Scientist: A binder for this site has to pair with an exposed strand, cover greasy patches on the neighbouring helices and accommodate the lysines among them. The target is a DUF4777 domain-containing protein from Glossina, and the binder is a 94-residue minibinder.

The target sequence is: MPVKVSKQIKDVVMRSLKELREPASYAVIVNHIADKTGIHPEVITMWTPRALNTFIQHGFVEKIEDKYQLAQSGRDAQASSDRS

The starting binder is: MEKSWEERFEDYANSSDDYMPVEVEGPGKELFAVLLEDISDAILDSYDNGNDEALKEFQDLFYEMMAEVRKNGADEEFLREILRKFLEIKKKHQ

Structure prediction before any mutation:
């Protein structure tokens, strides 16, 4: 049975990737979300792998070895925003 | 006119129906998927609303459900009890 990966889930995971600003392992991403939200890692791990995989499929995130980061266009957007 | 990276992400996040598979055995597997989604949404809503008591209660219910389902699969009677508890927590925090 499929379970929906909601916009709220996508927003939470994407916010974590933007805040970390460097390649991060799955565990680092989960711990960052848990620290920021007070949501337990077991809840976060339910949805985070699928959210990350769909981000990769749609070109928002890239995985290099065991670490995740924003795709180049996202990193460029962050760099441009930081200078303004 | 090209969309920004942020605009493309918002369009994707608002319009996409992304689903994850739930691999569980038992006659209550459909009820399990519904509860998994509803409890997860309630956890996120409780966080967004700053309702720490609801956040804790929904997370405790999530753990209770997952502990049993992981051991014994999706039993319908058990999951109907989880549903009853879920509705009680929601009513308490309305």

Colleague: Every structure and binding outcome here comes from computation, and none is measured. In the starting model, the binder's first strand pairs with the target's N-terminal strand. Its first helix lies against target M14, F55 and F60, while its second and third helices cover the region around target I39, V43 and W47.

Scientist: If an L55A candidate were built, would it bind better than the starting design?

Colleague: Probably not; it is predicted to fall short. L55, in the binder's third helix, only grazes target T37, G38 and I39, and alanine makes no lasting contact. Elsewhere, binder Y47 gains target K36, but binder E37 loses its hydrogen bond to the target K4 backbone. Bulk at position 55 may help seat the helices. The starting design remains the baseline.

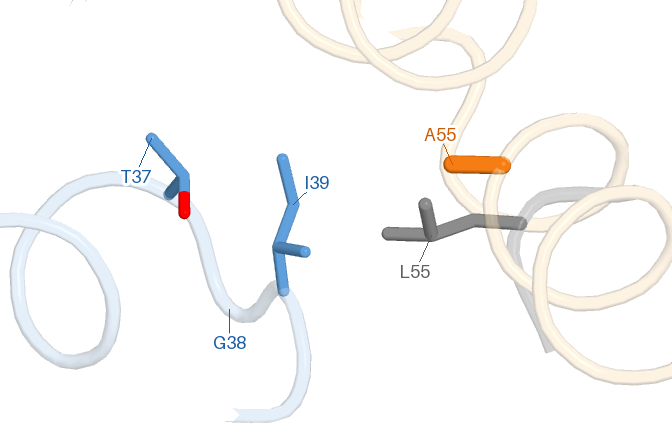
L55A beside target T37, G38 and I39, with the old side chain gray, the new one orange and target residues blue. Throughout, dashed lines are the polar contacts of just the one model drawn; the text goes by what most predictions agree on, which may be fewer bonds.

Scientist: Does E37M leave affinity intact?

Colleague: No, predicted affinity drops. On the binder's second helix, E37 rests against target V3 and K4 and hydrogen-bonds to the K4 backbone. Methionine keeps V3 and reaches target I9 but lets go of K4, and binder D48 loses its bond to target Q8. The new greasy contact apparently does not repay those losses.

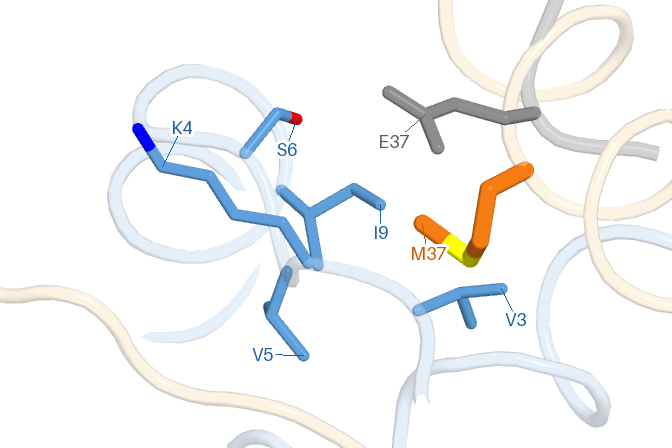
E37M with target V3, K4 and I9.

Scientist: Is E37N likely to gain or lose affinity?

Colleague: Likely to lose it. Asparagine keeps the backbone bond to target K4 but no longer touches V3, and bonds from binder D48 to target Q8 and from binder Q59 to target G38 disappear. Preserving the K4 bond is evidently not enough, so glutamate stays.

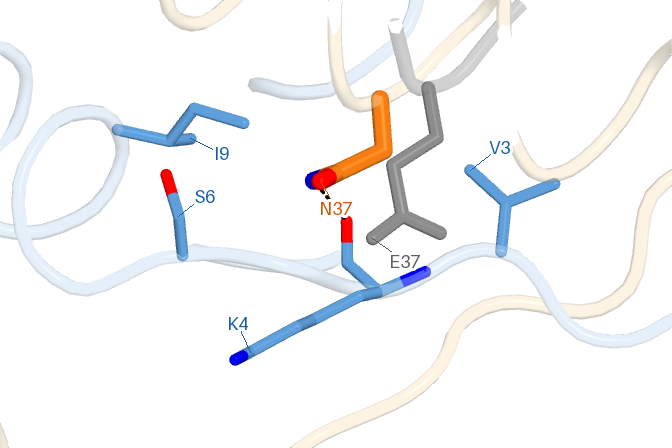
E37N with target V3, K4 and S6.

Scientist: Would a W5F/S40L candidate beat the baseline?

Colleague: Most likely, yes. In the binder's first helix, phenylalanine keeps tryptophan's contacts with target M14, F60, S73 and G74 while giving up K18 and L70. In the second helix, serine's hydrogen bond to target W47 gives way to leucine lying against that ring, a natural partner for a hydrocarbon side chain. The swaps arrive together, so neither can take the credit alone. Both enter the baseline.

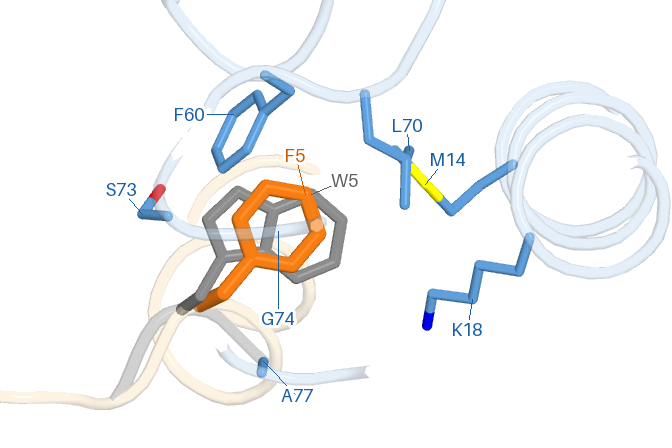
W5F among target M14, K18, F60, L70, S73 and G74.

Scientist: Is affinity preserved with E6D?

Colleague: Yes, it is predicted to hold. E6, in the binder's first helix, hardly reaches target K18, whereas aspartate forms a salt bridge with it. Water may compete well enough for both charges that pairing them earns little. The swap is not kept.

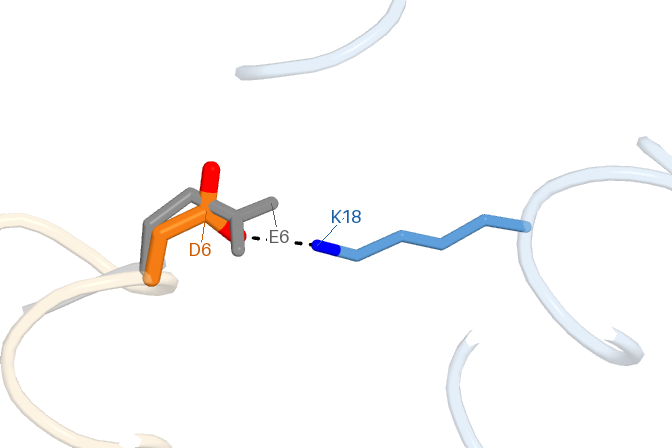
E6D next to target K18.

Scientist: How would you assess Q59N, as a gain or a loss?

Colleague: A likely loss of affinity. From the binder's third helix, Q59 hydrogen-bonds to the backbone of target G38 and H40 and lies against I39 and H40. Asparagine, one carbon shorter, keeps the G38 bond and H40 packing but loses the rest. Some packing on the target's N-terminal strand also goes. Glutamine's reach seems to suit this loop, and it stays.

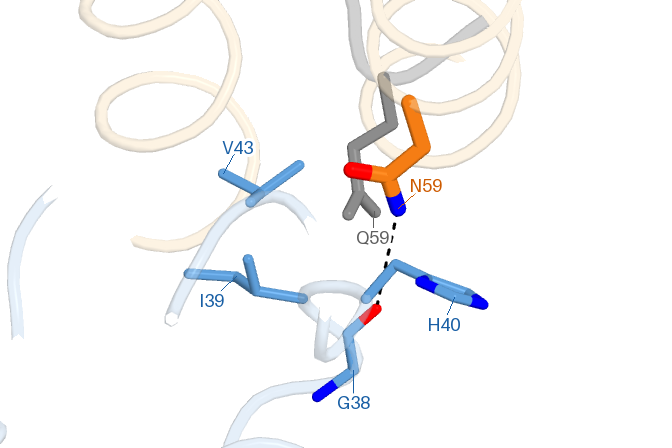
Q59N with target G38, I39 and H40.

Scientist: Assuming D48Y were built, would it outdo the baseline at binding?

Colleague: Most likely it would. D48, on the binder's second helix, hydrogen-bonds to target Q8. Tyrosine instead lies against both Q8 and target V12. Covering that valine with a ring plausibly pays more than the polar bond does. D48Y is carried forward.

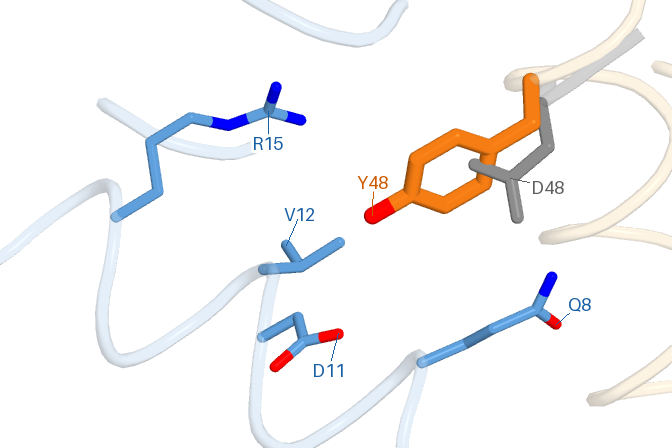
D48Y with target Q8, D11, V12 and R15.

Scientist: Does N14K leave binding intact?

Colleague: Yes, modelled affinity is about the same. Both side chains lean on target K7 from the binder's first helix. Placing one lysine near another carries no evident penalty, perhaps because their flexible tips can point apart. The baseline keeps asparagine.

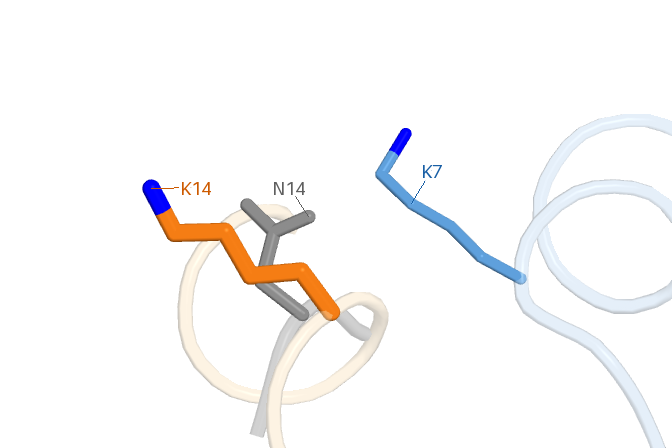
N14K beside target K7.

Scientist: Should we expect A13L to gain or lose affinity?

Colleague: Likely neither. Alanine in the binder's first helix touches target K7, and leucine adds target K10. Binder Y12 and D18 gain hydrogen bonds to target T54, but K7 loses its salt bridge with binder E10 and its contact with binder N14. These changes may cancel, and alanine stays.

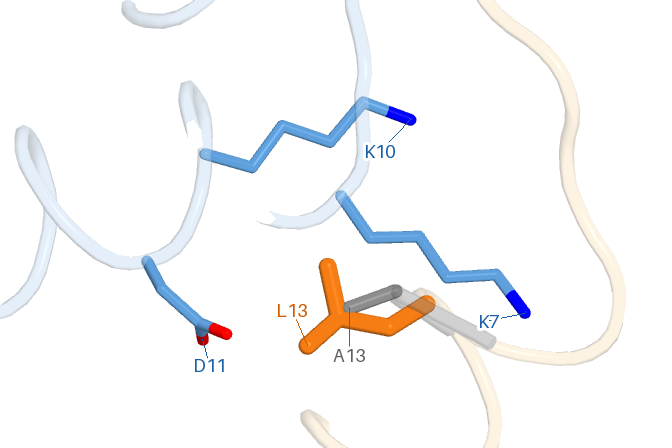
A13L with target K7, K10 and D11.

Scientist: Would an E30L/E37V candidate bind better than the baseline?

Colleague: No, it is predicted to fall far short. Both swaps lie on the binder's second helix. Position 30 touches target M1 either way, while valine at 37 keeps target V3 but loses both the packing and the backbone bond with K4. Binder S16 also loses its bond to target K10, and binder D18 and I43 lose some packing. Releasing K4 echoes E37M, but the blame cannot be divided between these swaps. Neither is kept.

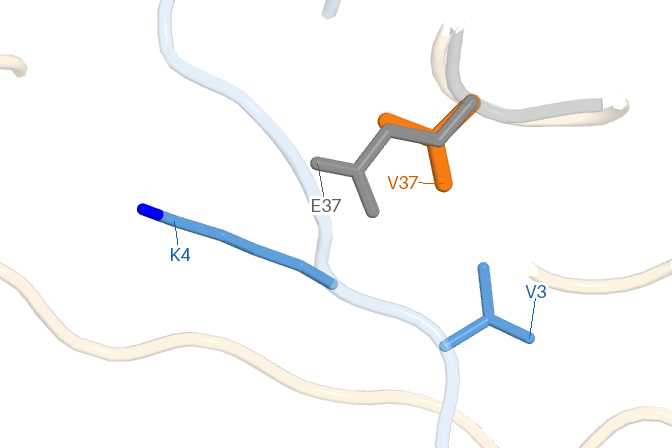
E37V near target V3 and K4, with the old binder laid onto the new pose.

Scientist: Does affinity hold with A33E?

Colleague: Yes, it is expected to. Alanine on the binder's second helix already touches target M1, and glutamate adds a hydrogen bond to that residue's backbone. Binder L36 and L40 pick up target V3, while binder M20 loses its packing against target V3 and V5. That looks like a reshuffle with no net benefit, and the baseline is unchanged.

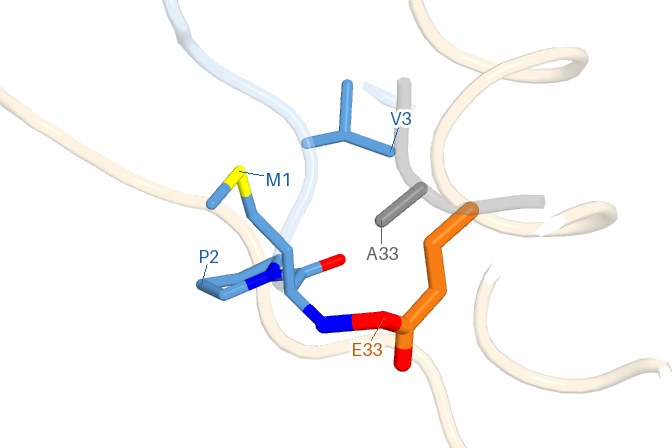
A33E with target M1, P2 and V3.

Scientist: Is D17Y more likely to raise affinity or lower it?

Colleague: Neither; affinity probably holds. D17 sits in the loop before the binder's first strand and only brushes target K4. Tyrosine finds no stable partner, although neighbouring binder D18 gains contact with target V5. A ring with nothing to cover presumably adds little, so aspartate stays.

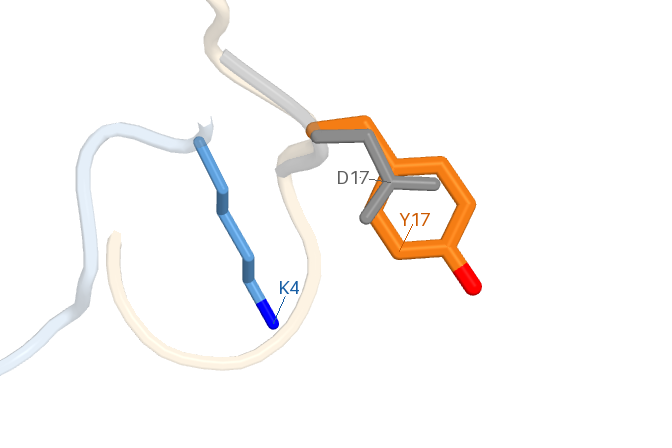
D17Y near target K4.

Scientist: If F5Y were made, would it beat the baseline?

Colleague: Probably not; they would be even. The ring in the binder's first helix still meets target M14, F60, S73 and G74, and tyrosine adds a hydrogen bond to the F60 backbone. That bond may only repay the cost of taking the hydroxyl out of water. Phenylalanine remains.

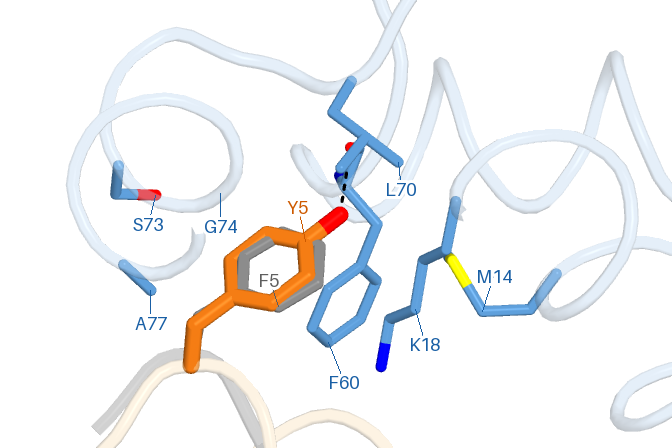
F5Y among target M14, F60, S73 and G74.

Scientist: Does Y19D/R70K leave affinity intact?

Colleague: No, predicted affinity drops steeply. Y19, on the binder's first strand, lies across target P2, V3 and K4. Aspartate retains only P2 and the backbone bond to target R50. In the binder's third helix, R70 forms a salt bridge with target E42 that lysine fails to keep. Binder M20 also loses packing against target V5 and R50. Either the stripped strand or the broken charge pair could be responsible, or both, and the baseline takes neither swap.

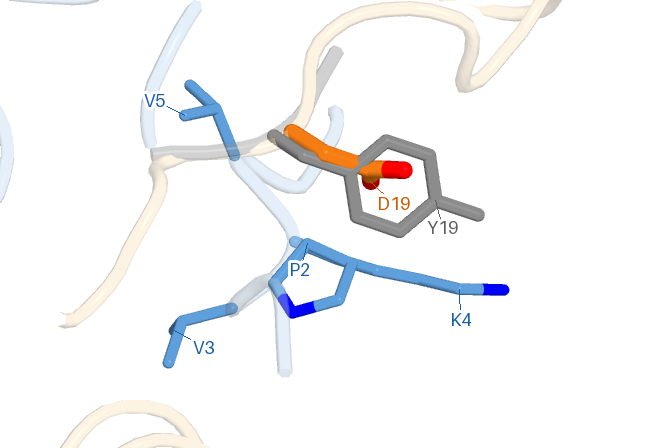
Y19D along target P2, V3, K4 and V5.

Scientist: Which way is L55F likely to move affinity?

Colleague: Probably neither way. Phenylalanine settles against target G38 and I39, which leucine only skims, but binder Q59 loses its own contact with I39. Taken with L55A, this suggests that the position benefits from some bulk and that leucine supplies enough. Leucine stays.

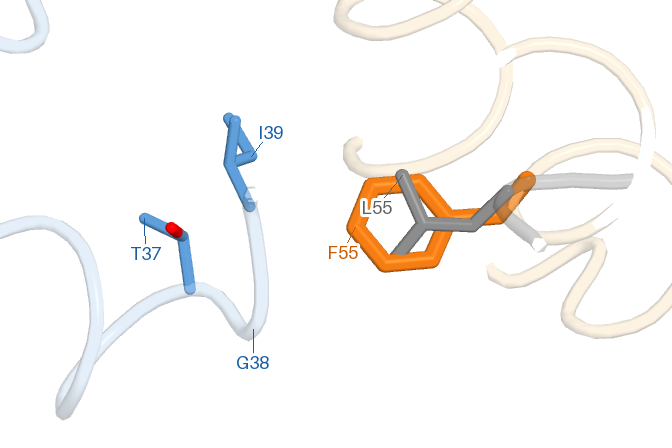
L55F beside target T37, G38 and I39.

Scientist: Assuming an L44V candidate were built, would it surpass the baseline?

Colleague: Most likely, yes. L44, on the binder's second helix, touches target Q8, I9 and W47, and valine keeps only the first two. Around it, binder L40 reaches target M46, binder D41 hydrogen-bonds to target S6, and binder D17 forms a salt bridge with target K4, though binder D45 loses its bond to Q8. The smaller side chain may let its neighbours settle more favorably. L44V joins the baseline.

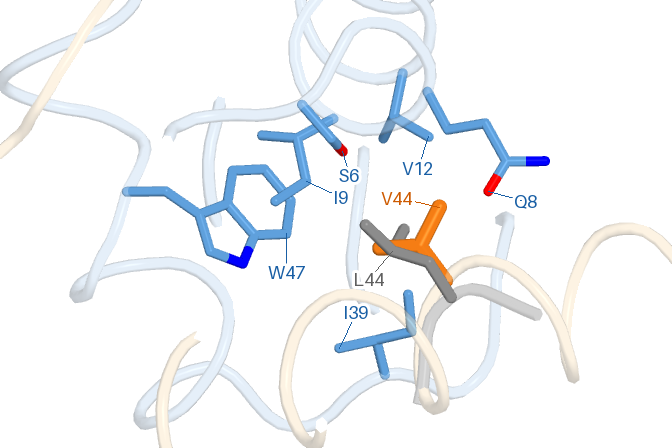
L44V with target S6, Q8, I9 and W47.

Scientist: Does the binder keep its affinity with E37Y?

Colleague: Yes, computed affinity is intact. Tyrosine lies against target K4 and S6, giving up V3 and the K4 backbone bond. Binder V24 gains target M1 and binder D41 bonds to target Q8, while binder L40 loses target M46. So the K4 bond is dispensable, at least in this baseline, and no single contact explains all the results at position 37. Glutamate stays.

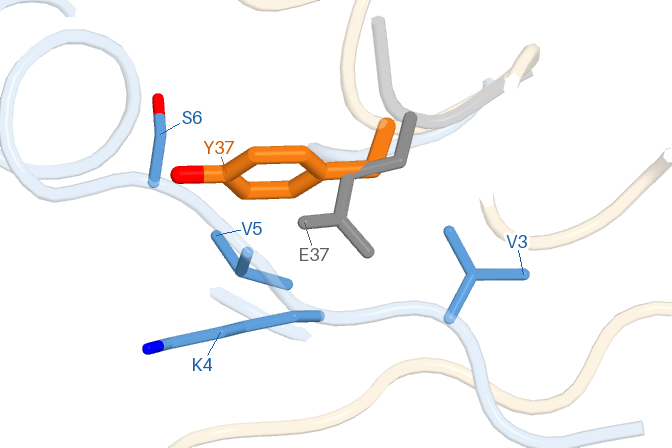
E37Y with target V3, K4, V5 and S6.

Scientist: Which design comes out best overall?

Colleague: The one carrying W5F/S40L/L44V/D48Y. It is predicted to bind far better than the starting design, and its interface is modelled with confidence.

Its sequence is: MEKSFEERFEDYANSSDDYMPVEVEGPGKELFAVLLEDILDAIVDSYYNGNDEALKEFQDLFYEMMAEVRKNGADEEFLREILRKFLEIKKKHQ

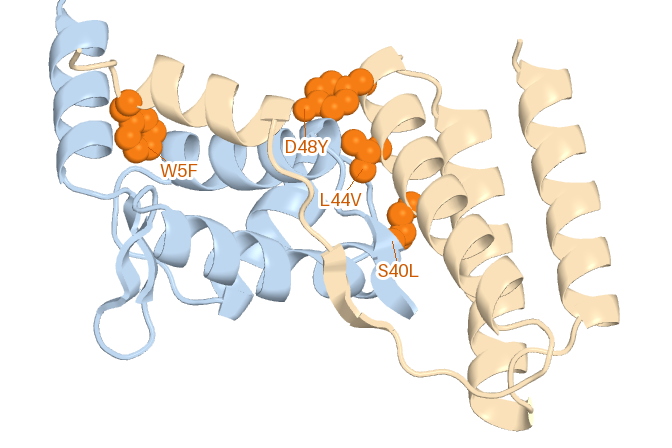
The whole final complex, with the target pale blue, the binder pale orange and the side chains changed by W5F/S40L/L44V/D48Y as orange spheres.

Scientist: What does this target want from a binder, then?

Colleague: The predictions favor a paired strand with helices packed on either side. Binder D18, M20 and V22 make backbone bonds to target V5, V3 and M1, with aromatic Y19 of the binder lying along that strand. In the binder's first helix, rings at 5, 9 and 12 cover the patch around target F60, and phenylalanine or tyrosine serves equally at 5.

On the binder's second helix, they favor hydrophobic side chains of fitted size: valine over leucine at 44, tyrosine at 48 to cover target V12, and leucine at 40 against target W47, though that swap is judged only alongside W5F. Position 37 accepts glutamate or tyrosine. The third helix does best with leucine or phenylalanine at 55 and glutamine at 59, and its R70 pairs with target E42.

They argue against alanine at binder position 55, asparagine at 59, methionine or asparagine at 37, and especially the combinations E30L/E37V and Y19D/R70K. An added hydrogen bond or salt bridge, as at binder positions 5, 6 and 33, brings no clear predicted gain by itself.